# Editing an antibody Fv against connector enhancer of kinase suppressor of ras 3-like

The target, camelid connector enhancer of kinase suppressor of ras 3-like (possibly a single domain): MAQSFRLFQGDPTVTSSPTEVRAWIEELDYSFLVYGEKFERAEINGEKLHDITRQKLNELGIIRTDHQDIILKAVANIYKKNKVEQQAMQREDQCVRISK

The starting Fv, with heavy (HC) and light (LC) chains each numbered sequentially: VH: DVQLQESGPSLVKPSQTLSLTCSVTGDSIYNLRISWIRKFPGNRLEYMGYVNFLDKTNYNPSLKSRISITRDTSKNQYYLDLNSVTTEDTATYYCANVFGKYWGQGTLVTVSA VL: DIVLTQSPATLSVTPGNSVSLSCRASQSVGDYLHWYQQKSHESPRLLIKYGSLLESGIPSRFSGSGSGTDFTLSINSVETEDFGMYFCQQRRSENPTFGGGTKLEIK

Computed backbone of the complex, before any changes:
Amino acid sequence: MAQSFRLFQGDPTVTSSPTEVRAWIEELDYSFLVYGEKFERAEINGEKLHDITRQKLNELGIIRTDHQDIILKAVANIYKKNKVEQQAMQREDQCVRISK
Amino acid sequence: DVQLQESGPSLVKPSQTLSLTCSVTGDSIYNLRISWIRKFPGNRLEYMGYVNFLDKTNYNPSLKSRISITRDTSKNQYYLDLNSVTTEDTATYYCANVFGKYWGQGTLVTVSA
Amino acid sequence: DIVLTQSPATLSVTPGNSVSLSCRASQSVGDYLHWYQQKSHESPRLLIKYGSLLESGIPSRFSGSGSGTDFTLSINSVETEDFGMYFCQQRRSENPTFGGGTKLEIK
């Protein structure tokens, strides 16, 4: 049950490796292929991706504001997914306690 | 769990439009990019195109004049339309999440008079 | 388009033996070369990403090597469930392409 809410849909988690984050950024769109190695070489793991800022994207050499906006939107979508999974796990724990 | 499932007609006449649906179940589709791939008789695989979470598309140049890939996020569905089909379009059609961890089971479409 | 040439087209092997499958690209793809397995009546299954990275859940008897234009998929001690088709795919270009496949069959 809990693992189904955390299933990979192309989105990394806080424990994702830099290579998994690379795969994710490259899969957003073909035009982002050039960013994948930049993320990997900077060792951007899931935790760093979760907290990524426009300033960090500039430091990585991702300076097109339209591309930055897309990346930040995609990261915000990861926050939405994680919140839904956390709420489902809390409800599942409650349900198990009640049924015992 | 994410499950992908193709649906649509198994037989299409030449010159018609082949229309397929990929249904995604299990989770929400926030950043999802869905590709369509087909496998011809004789085991040759061909990338057809994708649509991403921003409705941006990418198409195989050999199909660009005939293909349309769209989505409906309220239904978690992704659509393939291939116009003006011929018998050479007979194939098994797959939808896949990119990096191929999740593939549908495939649907055979035969184009014949 | 980037053409991927897989060889051999068919490889007959007795279970327990090891094999290597070749994929050659018509131009450099860097490390953007991925390997898939497709057994009878199944969808393709990702084995190797980026030439050499084993996908989660894939047995360690599978390995990949190479970069640029020459890539190899190796299977140590082939098991009966390994028989089927193997495809390489490049994702370096805007139009991803697949190799023609290698059929791994029992000798």

Every structure here, and every gain, loss or lack of change in binding, was computed rather than measured.

## Step 1: HC asparagine 31 to tryptophan and leucine 32 to arginine

What this variant did to predicted binding, relative to the starting design, was improve it, and it became the parent. In CDR-H1, HC Asn31 had hydrogen-bonded to target Asp11, Ala74 and Asn77. Tryptophan gave up those bonds and lay against the target's helical Lys73, Ala74 and Asn77. HC Leu32 had lacked a steady partner, whereas arginine formed a salt bridge with target Asp11, despite approaching the positive Lys81. The pose shifted, and either edit could have supplied the gain.

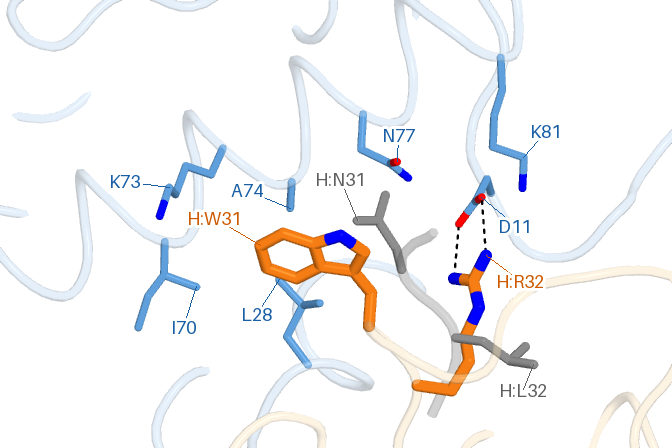
HC Trp31 and Arg32 near target Asp11, Lys73, Ala74 and Asn77, with old side chains gray, new ones orange and target residues blue. Dashes in these pictures mark polar contacts in a single prediction; the text goes by what most predictions agree on, which may be fewer bonds.

## Step 2: LC tyrosine 50 to glycine and arginine 92 to serine

Binding was modelled for this pair, which hurt it badly, so the parent stayed. LC Tyr50 in CDR-L2 had rested on target Thr19, Arg22 and Glu26 and hydrogen-bonded to Glu26. LC Arg92 in CDR-L3 had bonded to target Tyr30 through its backbone. The variant could not be placed reliably. Losing the ring was the likelier cause, since serine can still offer a backbone bond.

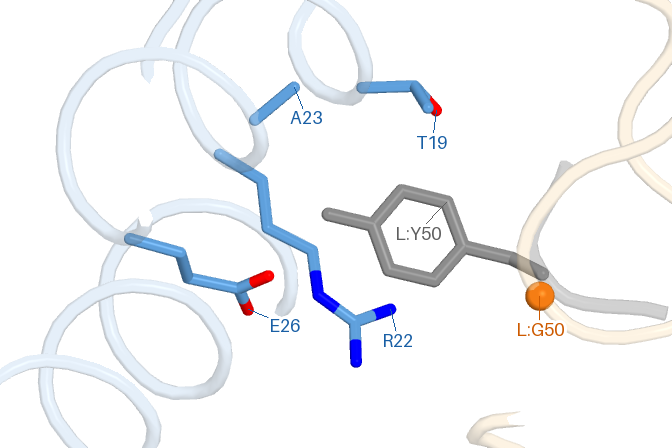
LC tyrosine 50 to glycine, laid onto the parent's pose beside target Thr19, Arg22, Ala23 and Glu26.

## Step 3: HC arginine 33 to alanine

With this edit, the binder's predicted hold loosened sharply, and alanine was discarded. HC Arg33 in CDR-H1 had hydrogen-bonded to the backbone of target Glu26 and Glu27 and lain against Glu27 and Asp29. Alanine only grazed the target, and the pose moved. Arginine probably suited this acidic helix end because it combines reach, positive charge and hydrogen-bond donors.

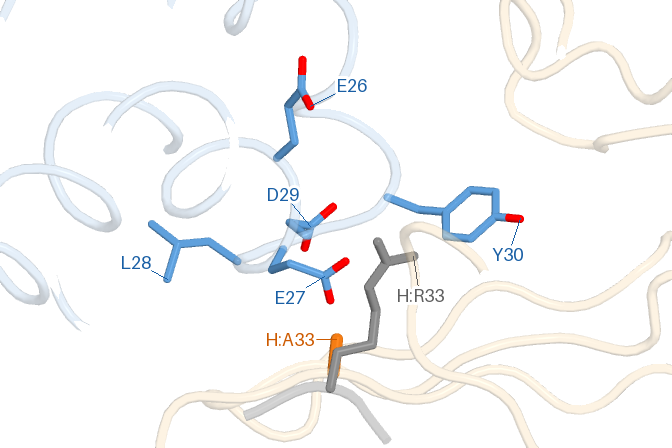
HC arginine 33 to alanine beside target Glu26, Glu27, Leu28 and Asp29.

## Step 4: HC tryptophan 31 to asparagine and LC proline 96 to glycine

Predicted binding under these edits was impaired, and neither was kept. HC Asn31 only brushed target Ala74 and Asn77, where tryptophan had packed, and the pose shifted. LC position 96 in CDR-L3 made no steady contact as either residue. The loss fitted a preference for a broad ring at HC 31, although glycine might also have loosened its loop.

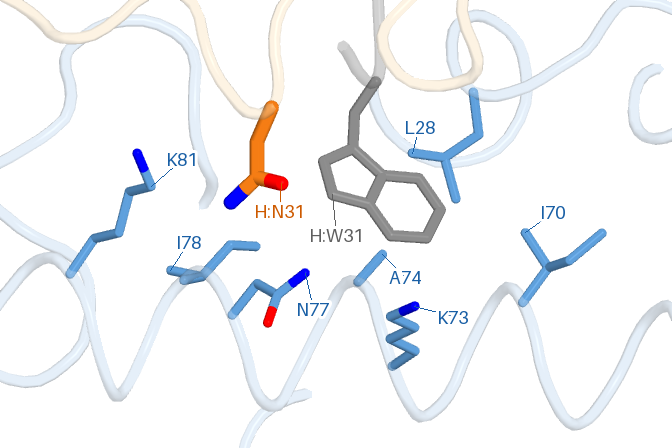
HC tryptophan 31 to asparagine beside target Lys73, Ala74 and Asn77.

## Step 5: HC aspartate 27 to isoleucine, arginine 33 to glutamine and valine 98 to isoleucine

What this variant did to computed binding was reduce it greatly, leaving the parent in place. In CDR-H1, HC Ile27 met target Phe8, escaping aspartate's proximity to the negative Asp11 but losing its salt bridge to Lys81. HC Gln33 bonded to the backbone of target Glu27 but no longer to that of Glu26. In CDR-H3, HC Ile98 touched target Glu27 as valine had. The pose shifted, and given step 3, losing arginine was the main suspect.

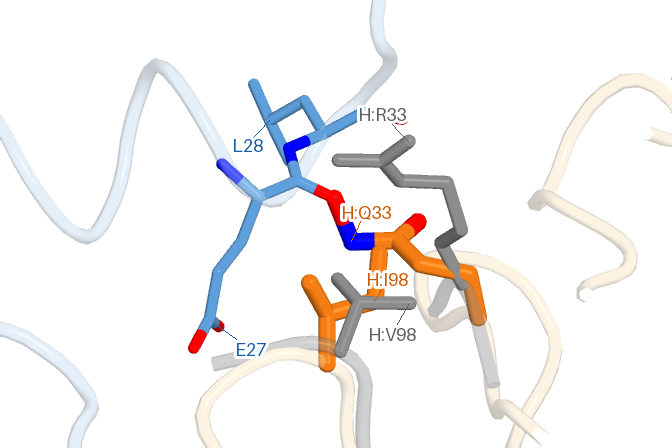
HC Gln33 and Ile98 near target Glu27 and Leu28, with the parent laid onto the new pose.

## Step 6: HC phenylalanine 99 to leucine

Binding was modelled for leucine, which helped it, and this variant became the parent. HC Phe99 in CDR-H3 had packed against target Ala23, and leucine reached Glu27 too, one helical turn along. The smaller, branched side chain may have fitted the helix better, though contacts elsewhere were both gained and lost.

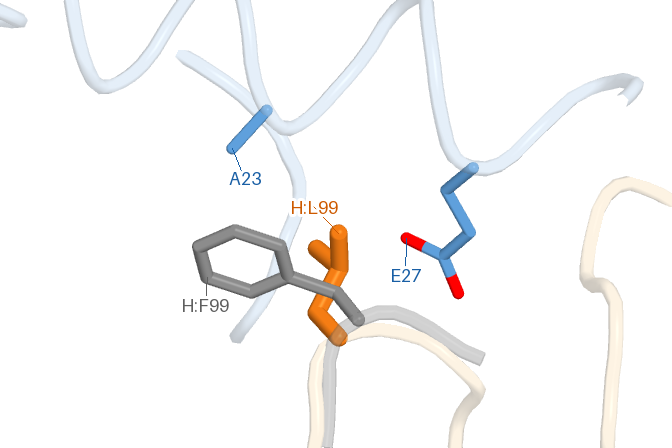
HC phenylalanine 99 to leucine beside target Ala23 and Glu27.

## Step 7: HC tyrosine 30 to threonine and tryptophan 31 to asparagine

With these edits, the predicted hold loosened greatly, and both were dropped. HC position 30 in CDR-H1 had no steady partner before or after. HC Asn31 hydrogen-bonded to target Asn77 but lost tryptophan's packing against Lys73 and Ala74, and the pose moved. This again suggested that covering the helix mattered more than a polar bond, though threonine may have contributed.

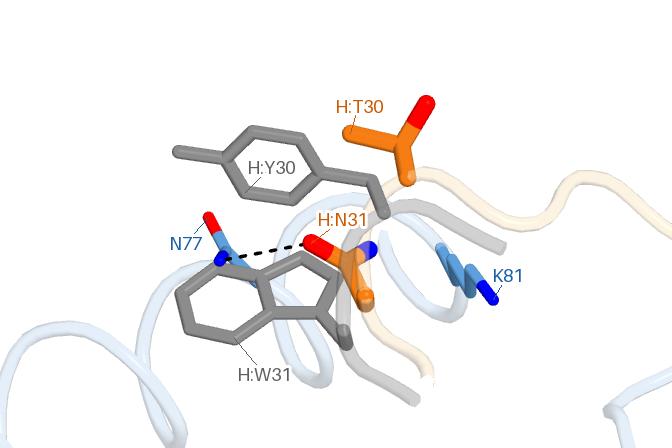
HC Thr30 and Asn31 near target Asn77 and Lys81, with the parent laid onto the new pose.

## Step 8: HC arginine 33 to glutamine

Predicted binding under this single edit was severely impaired, so arginine stayed. HC Gln33 lay against target Leu28 without arginine's bonds to the Glu26 and Glu27 backbone, and the pose shifted. A shorter, neutral donor was evidently no substitute, and this edit alone could have explained step 5.

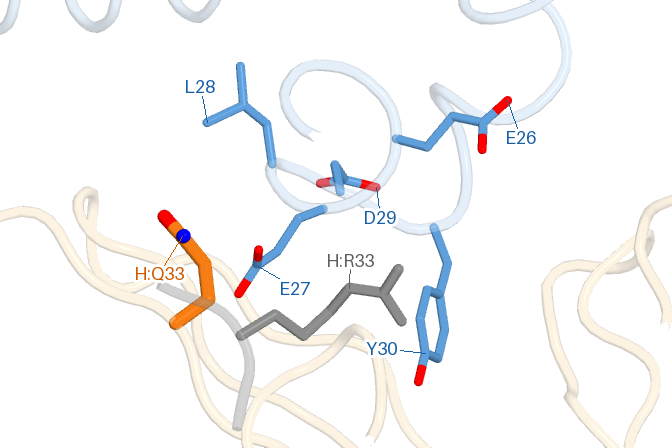
HC arginine 33 to glutamine beside target Glu26, Glu27, Leu28 and Asp29.

## Step 9: LC tyrosine 50 to valine

What valine did to predicted binding was reduce it drastically, and the parent was retained. No trustworthy arrangement of the complex emerged. Valine had neither the reach to span target Thr19, Arg22 and Glu26 nor a hydroxyl for Glu26. This isolated edit supported LC Tyr50 as an anchor, without showing whether ring or hydroxyl mattered more.

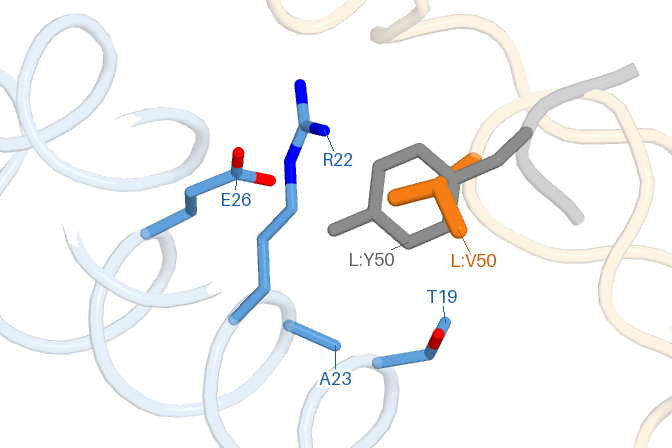
LC tyrosine 50 to valine beside target Thr19, Arg22, Ala23 and Glu26.

## Step 10: HC glycine 26 to glutamate, HC valine 98 to tyrosine and LC leucine 53 to threonine

Binding was computed for these edits, which together helped it, and all passed into the new parent. HC Val98 had touched only target Glu27, whereas tyrosine stretched over Ala23, Glu26 and Glu27 and hydrogen-bonded to Glu26. HC position 26 in CDR-H1 still had no steady contact, and LC Thr53 in CDR-L2 met target Thr19 as leucine had. Tyrosine made the most visible difference but was never tested alone.

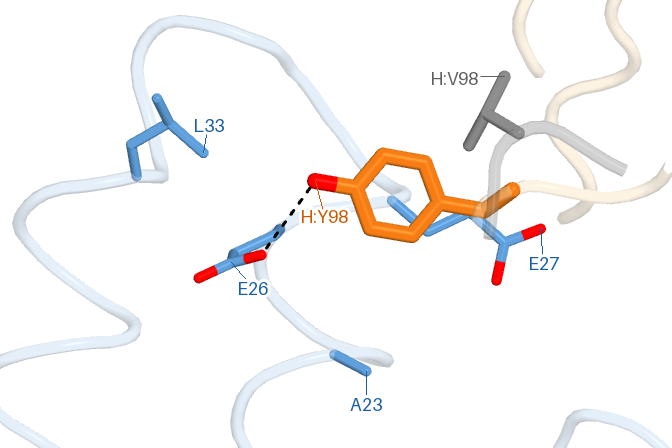
HC valine 98 to tyrosine beside target Ala23, Glu26, Glu27 and Leu33.

## Step 11: LC tyrosine 32 to aspartate and arginine 92 to tyrosine

With this pair, the predicted hold loosened drastically, and neither edit went forward. LC Tyr32 in CDR-L1 had packed against and hydrogen-bonded to target Arg22, Leu33 and Glu37, while LC Arg92 had made its backbone bond to Tyr30. The variant had no dependable pose. Aspartate removed the ring and probably brought negative charge near target Glu37, but the CDR-L3 edit could have shared the blame.

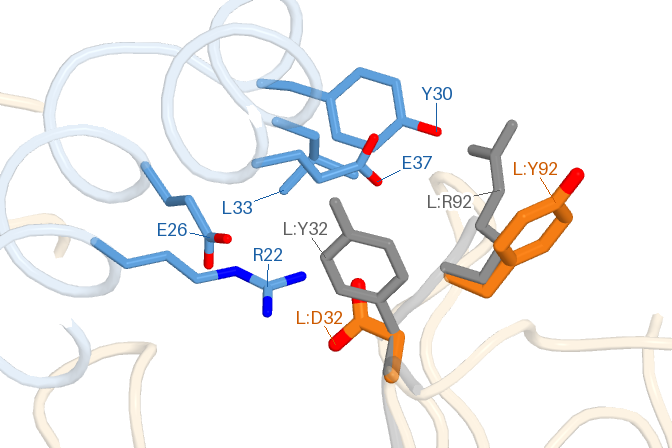
LC Asp32 and Tyr92, laid onto the parent's pose near target Arg22, Tyr30, Leu33 and Glu37.

## Step 12: HC arginine 32 to tyrosine and LC tyrosine 32 to lysine

Modelled binding under these edits was heavily impaired, and the parent stood. HC Tyr32 hydrogen-bonded to target Asp11 but lost arginine's salt bridges to Asp11 and Glu27. LC Lys32 paired with target Glu37, yet sat near the positive Arg22 and lost tyrosine's hydrogen bonds. With step 11, this suggested that a site flanked by opposite charges favored a neutral, polar ring, though neither step isolated it.

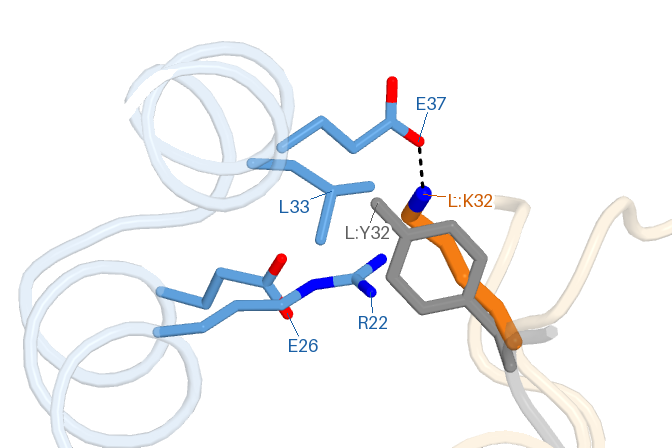
LC tyrosine 32 to lysine beside target Arg22, Glu26, Leu33 and Glu37.

## Step 13: HC arginine 32 to leucine

What this reversion did to predicted binding was reduce it, so it was rejected. HC Arg32 had linked the target's Asp11 loop to helical Glu27 through salt bridges and bonded to the Gly10 backbone. Leucine merely skimmed Glu27. Tested alone, it showed that arginine contributed, probably by matching the surrounding acids.

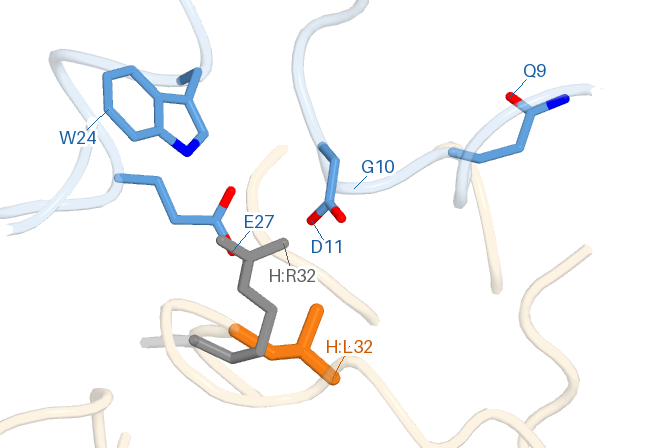
HC arginine 32 to leucine beside target Gly10, Asp11 and Glu27.

## Step 14: HC tyrosine 98 to tryptophan, leucine 99 to serine and tyrosine 102 to phenylalanine

Binding was modelled for these CDR-H3 edits, which neither clearly helped nor hurt it, and the parent was kept. HC Trp98 retained only the contact with target Glu27, HC Ser99 lost Ala23, and HC Phe102 lost tyrosine's hydrogen bond to Gln9. The contacts did not readily explain this tolerance, although gains elsewhere, including a bond from HC Asn52 to target Asp29, may have compensated.

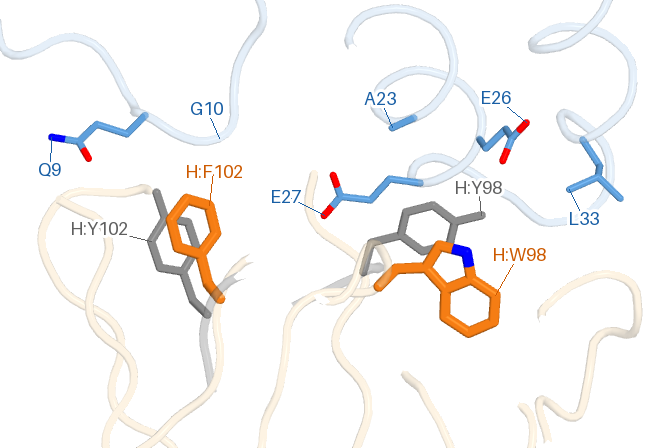
HC Trp98 and Phe102 near target Gln9, Ala23, Glu26 and Glu27.

## Step 15: HC phenylalanine 53 to isoleucine and LC lysine 49 to histidine

With these edits, the predicted hold loosened, and both were set aside. HC Phe53 in CDR-H2 had spanned the hydrophobic target residues Leu28 and Ile70, but isoleucine reached only Leu28. In the framework, LC His49 scarcely met target Thr19, where lysine had packed. HC Arg33 also lost bonds to the target backbone. Either edit's shorter reach could have been responsible.

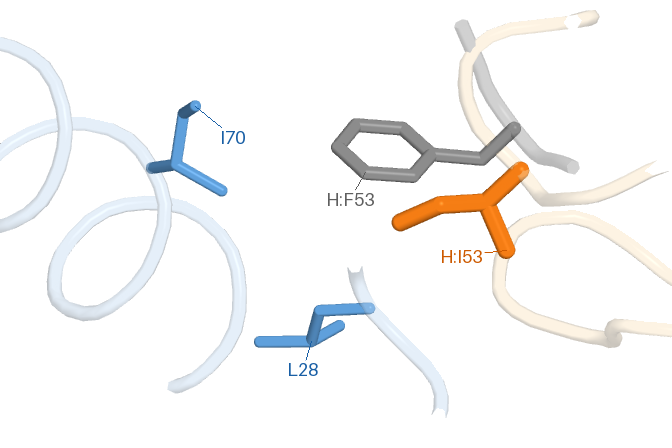
HC phenylalanine 53 to isoleucine beside target Leu28 and Ile70.

## The resulting design and the target's preferences

The best design came from step 10 and carried HC Glu26, Trp31, Arg32, Tyr98 and Leu99 with LC Thr53. Its interface was confidently modelled, and its predicted binding far exceeded the starting design's.

Its sequence: VH: DVQLQESGPSLVKPSQTLSLTCSVTEDSIYWRRISWIRKFPGNRLEYMGYVNFLDKTNYNPSLKSRISITRDTSKNQYYLDLNSVTTEDTATYYCANYLGKYWGQGTLVTVSA VL: DIVLTQSPATLSVTPGNSVSLSCRASQSVGDYLHWYQQKSHESPRLLIKYGSTLESGIPSRFSGSGSGTDFTLSINSVETEDFGMYFCQQRRSENPTFGGGTKLEIK

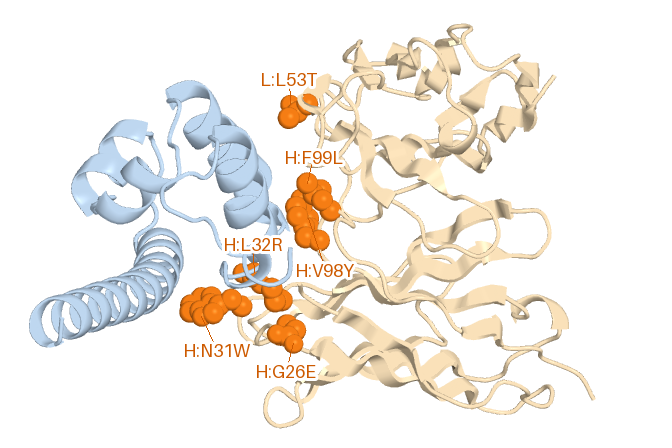
The final complex, with the target pale blue, the binder pale orange and side chains that differ from the start as orange spheres.

The predictions favored long, positive side chains against the target's acidic center: HC Arg32 between Asp11 and Glu27, and HC Arg33 at the backbone of Glu26 and Glu27. They also favored LC Tyr50 along target Thr19, Arg22 and Glu26. Single edits supported each of these anchors.

Combined edits pointed less firmly to large rings elsewhere: HC Trp31 on target Lys73, Ala74 and Asn77, HC Phe53 across Leu28 and Ile70, and LC Tyr32 between Arg22 and Glu37. CDR-H3 appeared more forgiving, though leucine beat phenylalanine at HC 99.

The changes to avoid, by these predictions, were neutralizing either HC arginine, shrinking the anchoring rings, and placing a charge of either sign at LC 32.